A binder at this site has to satisfy two kinds of chemistry at once: exposed hydrocarbon side chains on a helix and a neighbouring strand, and the backbone groups and charged residues around them, which need new partners when water is displaced. The target is a polymerase nucleotidyl transferase domain-containing protein from Bacteroidota, and the binder is an antibody Fv.

Target sequence: MIEKSIILGLILKIANSINPDKIFLIGSYASGNANNDSDIDLLVIKETKEPKYKRSIEIQRLLIGTKLPVDVVVYTNEEFEKEKNKNYSFVNVAIQDAQLMYERK

Starting design: VH: QVQLVQSGAEVKKPGSSVKVSCKASGYTLTSKLMHWVRQAPGQGLEWIGYIRFSDGGAEYNQKFKDKATITADESTNTAYMELSSLRSEDTAVYYCARRYYGILYWGQGTLVTVSS VL: DIQMTQSPSTLSASVGDRVTITCSASSSILNVHWYQQKPGKAPKLLIYTTSNLASGVPARFSGSGSGTEFTLTISSLQPDDFATYYCHQDFLNQFTFGQGTKVEVK

A model of the two together, with the target as the first chain:
Amino acid sequence: MIEKSIILGLILKIANSINPDKIFLIGSYASGNANNDSDIDLLVIKETKEPKYKRSIEIQRLLIGTKLPVDVVVYTNEEFEKEKNKNYSFVNVAIQDAQLMYERK
Amino acid sequence: QVQLVQSGAEVKKPGSSVKVSCKASGYTLTSKLMHWVRQAPGQGLEWIGYIRFSDGGAEYNQKFKDKATITADESTNTAYMELSSLRSEDTAVYYCARRYYGILYWGQGTLVTVSS
Amino acid sequence: DIQMTQSPSTLSASVGDRVTITCSASSSILNVHWYQQKPGKAPKLLIYTTSNLASGVPARFSGSGSGTEFTLTISSLQPDDFATYYCHQDFLNQFTFGQGTKVEVK
């Protein structure tokens, strides 16, 4: 399992570099179910005009030197609010145990 | 709207056990964890542990590992906490708490009084 | 384990006062949450994720901080604000609470 301080540093690095609206920790680290093979899963809320499949590229480039197993998905606020109430959507499922790690003032 | 409703107050003798319940209602729940927290009279809040509804996995504060047993019934959306070998210092209000969209919601509390 | 220490333990204040409560963490953390508690009631969320007002909480409450030092401020104390306040960290679902700060009538 990846240490708390490493996850904390990762969140701060992303927040400082890309200025998102929010970062949620999701998946097994958020649900208390992580093991040695688990990825760090992040849901990032940021305004962007990029299509979904391209949005994480900037963040992955930022993290390449860390060699951390990080999965990042990026939603706009509108997409997030729309999707979080749809039963069985990715957002609805992911947010169930999510921990809000960062929110821009 | 998320509501957590706990079982009623209990008066117990030293050496006995008690089982407190916490039922989540109001909506379809989204969180899979239920936390337990206690507060002894005139004192602060202490985390006991949590249960994961999906698989019954529990994690405990080391202080409470030999005192508390946390279980859950997913079909009824109810978590349980059993306290064993009760002592007078186990007198406290016991709260359940559950996260919903990043925000922690609390039950009303269950007073457990241990006295001879 | 991350230890949370609040200061002061008790604070005597008058209506209209600016009240400041601090919470220190034993190591760096991202966020704290602040709760208000009145006798016989469950804790009520005031501030989540360091600085965000919970729904229905008056704007006189604010939170700030980073790293190891976090602050709850009440800009102008009201009669309803005499209560005990707790800071809380919940990183990776392991909770630690400050010991509490009782705000009482001067």

All structures and binding effects here are computed, not measured. Numbering is sequential along each chain and follows no antibody scheme. Each step makes one or two swaps in the incumbent, the best design so far.

## Step 1: heavy-chain D55S, light-chain Q94L

Heavy-chain D55 in CDR-H2 grazes target N33, and light-chain Q94 in CDR-L3 grazes target K4. The predicted consequence of D55S with Q94L is a large loss in complex formation. The variant cannot be placed reliably, and such faint original contacts do not explain why. The starting design stays.

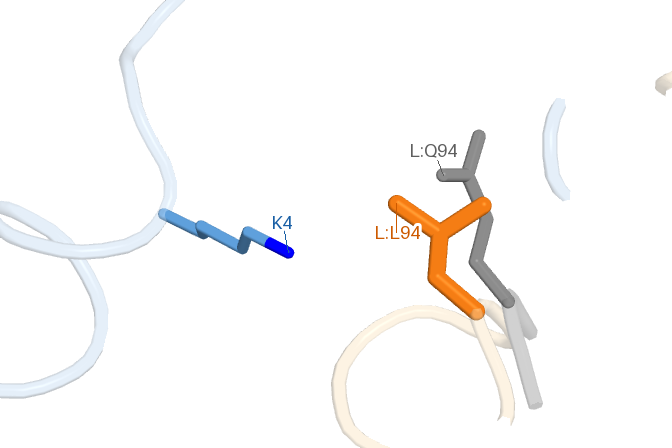
Light-chain Q94L beside target K4, with the old side chain gray, the new one orange and target residues blue. The close-ups each come from a single predicted structure, whose polar contacts are dashed; the text counts only contacts that most of the models share.

## Step 2: light-chain N31L and S51D

Light-chain N31 in CDR-L1 hydrogen-bonds to the backbone of target M101, while light-chain S51 in CDR-L2 brushes target K105. Given these swaps, the model expects greatly diminished binding, and both are dropped. No dependable pose emerges. Leucine's side chain cannot make that hydrogen bond, a plausible cause, though neither swap is tested alone.

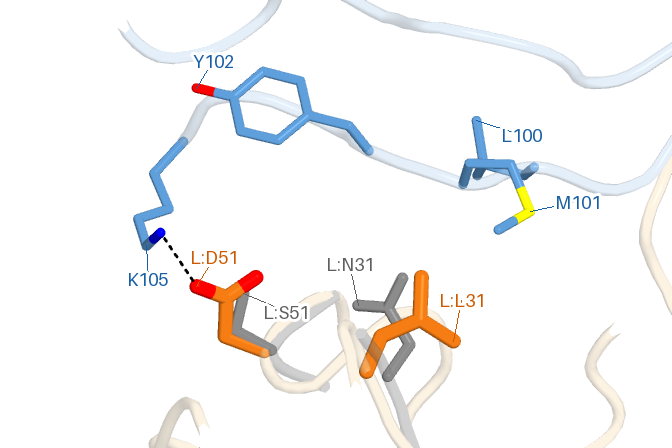
Light-chain N31L and S51D with target L100, M101, Y102 and K105.

## Step 3: heavy-chain R52Y, light-chain L30I

Heavy-chain R52 in CDR-H2 hydrogen-bonds to the target's G32 backbone and rests against its N33. Light-chain L30 in CDR-L1 nestles among target L8, I11, L12 and M101. Relative to the incumbent, predicted binding deteriorates sharply, so neither swap is kept. The binder's position becomes uncertain. Losing arginine's hydrogen-bond donors or reshaping the hydrophobic contact could each be responsible.

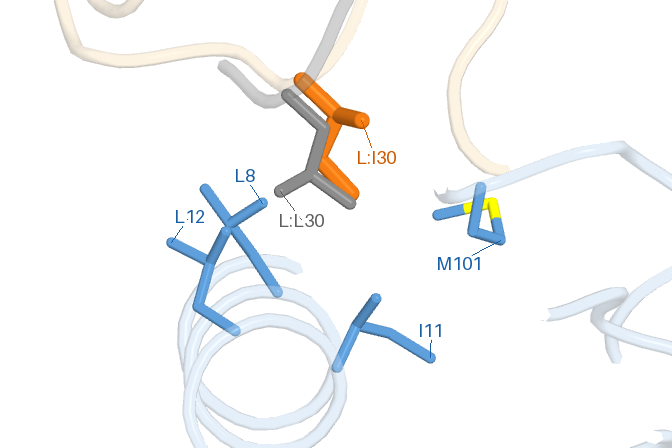
Light-chain L30I among target L8, I11, L12 and M101.

## Step 4: light-chain L92Y

Light-chain L92 in CDR-L3 lies against target K4 and Y29, and its backbone hydrogen-bonds to target Q99. L92Y is expected to lower affinity severely and is discarded. The model settles on no convincing complex. The larger ring may crowd this spot and pull the loop's backbone away from its partner.

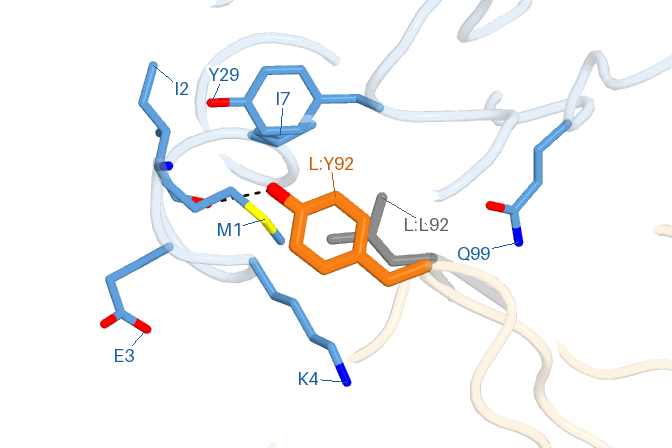
Light-chain L92Y with nearby target residues, including K4, I7, Y29 and Q99.

## Step 5: light-chain F91Q

Light-chain F91 in CDR-L3 presses against target K4, I7, L8 and M101. For F91Q, the computed result is a large loss of binding, and the incumbent stands. There is no trustworthy pose to inspect, but a flexible, polar amide is probably a poor substitute for a phenyl ring on this mostly nonpolar surface.

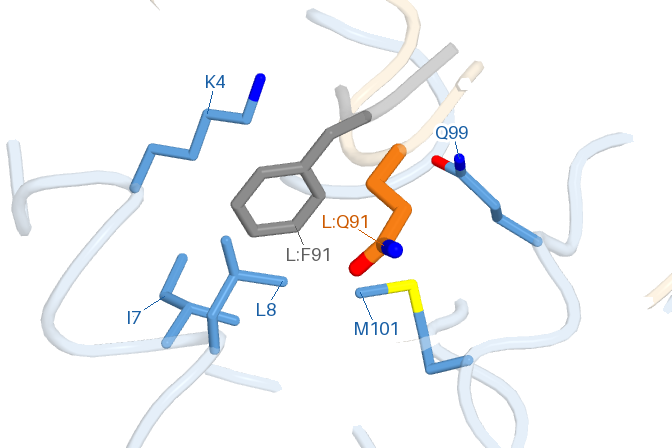
Light-chain F91Q with target K4, I7, L8, Q99 and M101.

## Step 6: light-chain N52Q and F91Y

Light-chain N52 in CDR-L2 hydrogen-bonds to target E103, and N52Q lengthens it. F91Y adds a hydroxyl to the ring facing target I7 and L8. The model expects much weaker binding, so the pair is set aside. The new contacts are unresolved. Burying a hydroxyl could be costly, although the longer amide may also contribute.

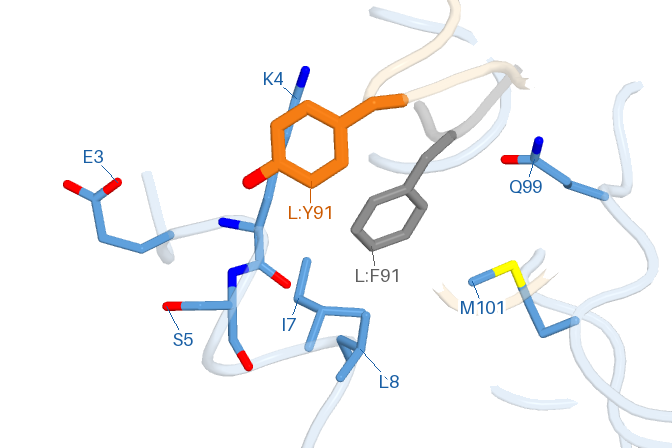
Light-chain F91Y, laid onto the earlier design's pose, near target K4, I7, L8 and M101.

## Step 7: heavy-chain G102S, light-chain N52H

Heavy-chain G102 in CDR-H3 only skims target A98, and light-chain N52 has its hydrogen bond to target E103. With both swapped, predicted binding improves, and this variant becomes the incumbent.

The histidine now lies against target E103, and the serine lightly touches target L100. Heavy-chain R99 gains hydrogen bonds to the target backbone at D97 and A98, and heavy-chain R52 gains one to target N33, while heavy-chain L33 leaves target S31. The benefit may come from this wider resettling and cannot be assigned to either swap.

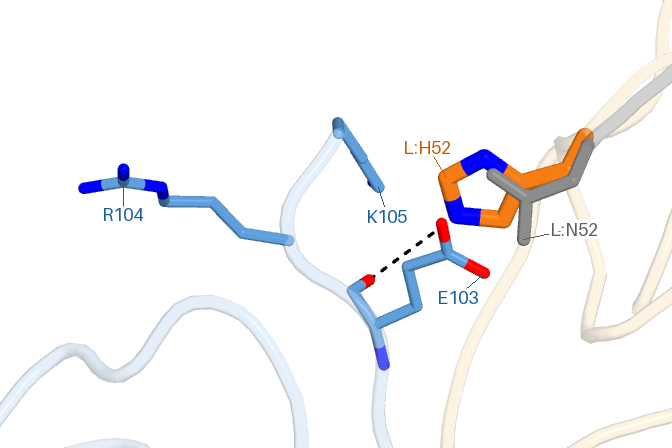
Light-chain N52H beside target E103, R104 and K105.

## Step 8: heavy-chain Y50D, light-chain F91W

Heavy-chain Y50 in CDR-H2 just reaches target G32, while light-chain F91 covers the patch around target I7 and L8. Together, Y50D and F91W are expected to lower affinity greatly, and neither carries forward. No reliable arrangement is found. Tryptophan may be too bulky, or the new carboxylate may be poorly accommodated.

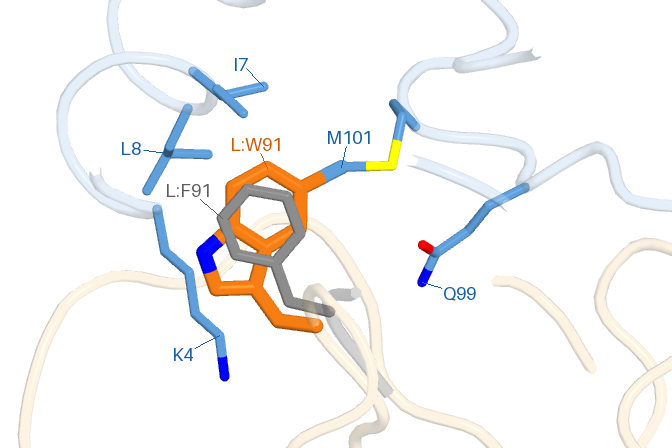
Light-chain F91W with target K4, I7, L8, Q99 and M101.

## Step 9: heavy-chain D55F, light-chain F91Y

Heavy-chain D55, at the fringe of target N33, becomes aromatic, and light-chain F91 again gains a hydroxyl by the target's hydrophobic patch. The modelled consequence is a large loss, leaving the incumbent in place. The pose is again uncertain. A second setback involving tyrosine casts suspicion on the hydroxyl without isolating it.

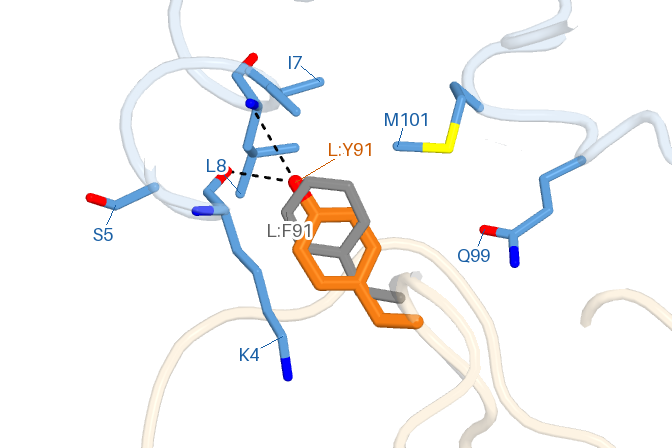
Light-chain F91Y near target K4, S5, I7, L8 and M101.

## Step 10: light-chain F91L and N93H

F91L trades the light-chain ring on target I7 and L8 for a smaller aliphatic group. Light-chain N93, also in CDR-L3, hydrogen-bonds to the backbone of target A30. Given both swaps, expected binding is much diminished, and they are rejected. The model cannot seat the variant with confidence. Leucine may underfill the patch, or histidine may miss the backbone bond.

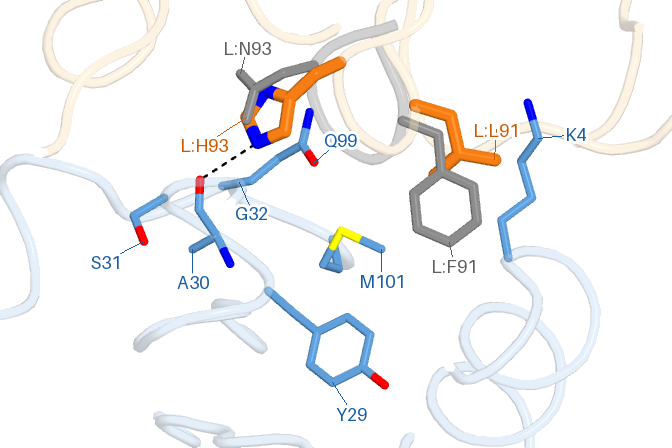
Light-chain F91L and N93H near target K4, Y29, A30, Q99 and M101.

## Step 11: heavy-chain K32N

Heavy-chain K32 in CDR-H1 hydrogen-bonds through its backbone to target D97. With K32N, predicted binding improves, giving a new incumbent.

The backbone bond survives. Heavy-chain R52 gains a hydrogen bond to the target's S31 backbone and light-chain Y48 settles against target L100, while heavy-chain R99 loses its bonds to target D97 and A98. The shorter, neutral side chain may fit more easily, but the local contact alone does not explain the gain.

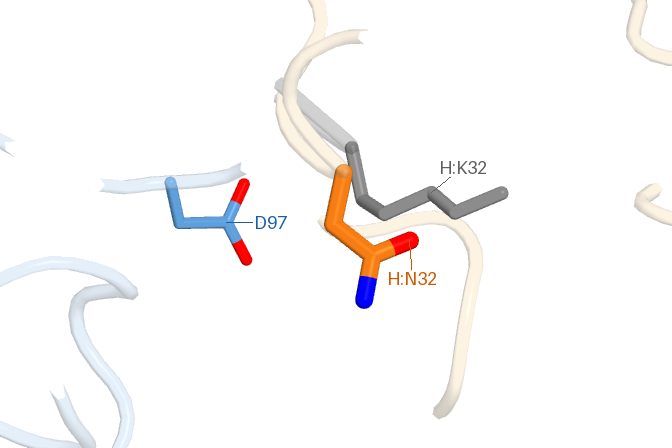
Heavy-chain K32N beside target D97.

## Step 12: heavy-chain L29F

Heavy-chain L29 in CDR-H1 makes marginal contact with target N92. L29F is expected to leave affinity essentially intact and is not adopted. The ring finds no consistent partner on the target, and light-chain Y48 loses its contact with target L100. Extra hydrophobic area presumably offers little unless it meets the target.

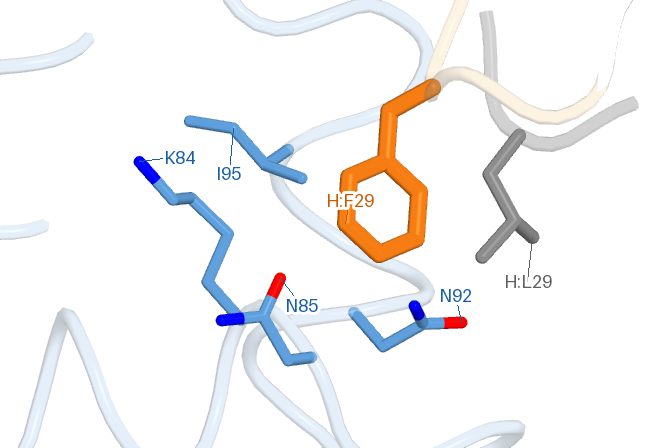
Heavy-chain L29F, with the old binder laid onto the new pose, near target K84, N85, N92 and I95.

## Step 13: heavy-chain Y101E, light-chain T49I

Heavy-chain Y101 in CDR-H3 leans on target I95, and light-chain T49 in CDR-L2 on target L100. The predicted consequence for complex formation is a gain, and both swaps join the incumbent.

The glutamate forms a salt bridge with target K84, while the isoleucine offers target L100 a fully nonpolar partner. The backbone of heavy-chain T30 now bonds to target Q96 and heavy-chain N32 rests against target D97, though light-chain Q94 loses a hydrogen bond to target K4. Charge pairing and better hydrophobic matching could both contribute.

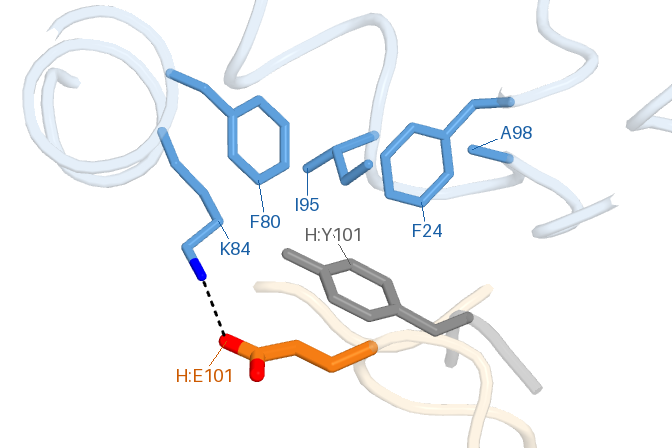
Heavy-chain Y101E with target F24, F80, K84, I95 and A98.

## Step 14: heavy-chain N32R, light-chain L30I

Heavy-chain N32 sits against target D97, hydrogen-bonding through both backbone and side chain. Light-chain L30 contacts target L8, I11, L12 and M101. The model expects far weaker binding from this pair, so the incumbent stays.

Arginine keeps the backbone bond but not the side-chain one, and heavy-chain T30 loses its bond to target Q96. Isoleucine retains leucine's neighbours, while light-chain L92 gains contact with target Y29 and light-chain Q94 bonds to target K4. Disturbed hydrogen bonding in CDR-H1 is a likely contributor.

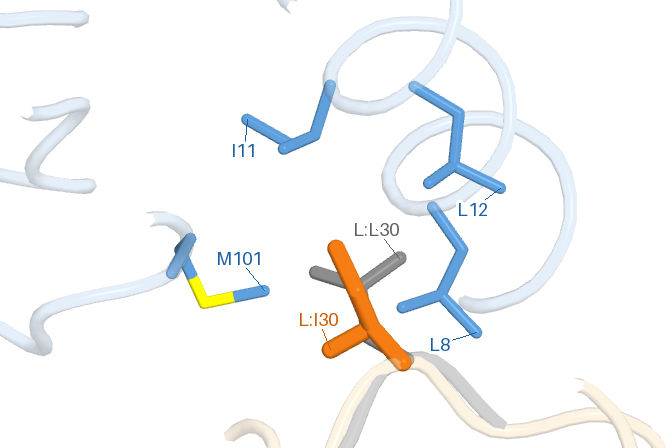
Light-chain L30I against target L8, I11, L12 and M101.

## Step 15: light-chain L30I

Light-chain L30, in the same hydrophobic cluster, is now swapped alone. Relative to the incumbent, predicted binding deteriorates, and leucine is retained.

Isoleucine touches the same target residues. The light-chain L92 and Q94 contacts of step 14 recur, and heavy-chain S102 loses contact with target L100. Branching nearer the backbone probably fits less well. The milder decline suggests that heavy-chain N32R adds its own penalty in step 14.

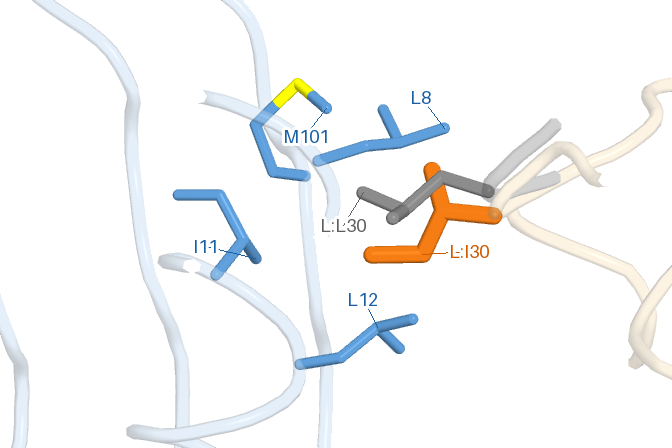
Light-chain L30I as a single swap, with target L8, I11, L12 and M101.

## Step 16: heavy-chain S31P, light-chain Q94R

Heavy-chain S31 in CDR-H1 makes a backbone-to-backbone hydrogen bond with target Q96 and also bonds to target D97. Light-chain Q94 grazes target K4. These swaps are expected to leave affinity about the same, and neither is taken up.

Proline, which lacks a backbone NH and a hydroxyl, only brushes target Q96 and D97, and arginine puts a like charge near target K4. Heavy-chain T30 loses its bond to target Q96, and heavy-chain N32 trades side-chain contact with target D97 for a bond to the target's S31 backbone. Heavy-chain L29 now lies against target V93 and Q96, which may offset the losses.

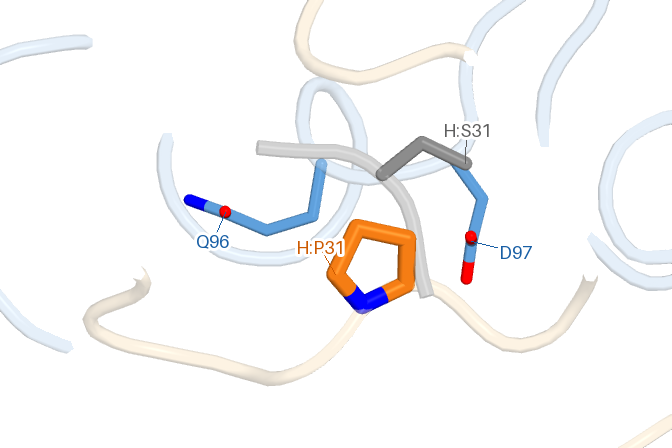
Heavy-chain S31P beside target Q96 and D97.

## The resulting design

The overall best is the design from step 13, carrying heavy-chain K32N, Y101E and G102S and light-chain T49I and N52H. It is predicted to bind far better than the start, with a confidently modelled interface.

Final sequence: VH: QVQLVQSGAEVKKPGSSVKVSCKASGYTLTSNLMHWVRQAPGQGLEWIGYIRFSDGGAEYNQKFKDKATITADESTNTAYMELSSLRSEDTAVYYCARRYESILYWGQGTLVTVSS VL: DIQMTQSPSTLSASVGDRVTITCSASSSILNVHWYQQKPGKAPKLLIYITSHLASGVPARFSGSGSGTEFTLTISSLQPDDFATYYCHQDFLNQFTFGQGTKVEVK

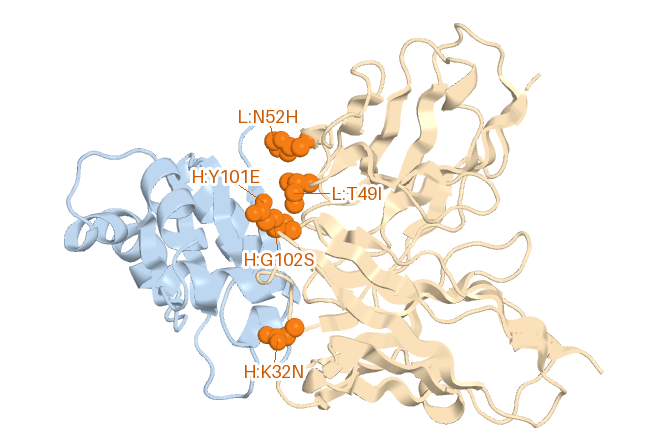
The whole final complex, with the target pale blue, the binder pale orange and side chains that differ from the start as orange spheres.

## What this target wants

The predictions favor a closely fitted hydrophobic centre: leucine at light-chain 30 against target L8, I11, L12 and M101, phenylalanine at light-chain 91 against target K4, I7, L8 and M101, and leucine at light-chain 92. Light-chain L30I, F91Q and L92Y each lower predicted binding alone. Other replacements of that phenylalanine also fare badly, though they are tested only in pairs.

Around this centre, they favor hydrogen bonds to the target backbone from light-chain N31 and N93 and heavy-chain R52, again on the evidence of paired swaps. At heavy-chain 32, asparagine is preferred to a long cation, even beside acidic target D97.

The favored paired swaps put an acid at heavy-chain 101 facing target K84, isoleucine at light-chain 49 and serine at heavy-chain 102 against target L100, and histidine at light-chain 52 against target E103. The predictions point to tuning these outer positions while avoiding changes of shape or polarity in the hydrophobic centre.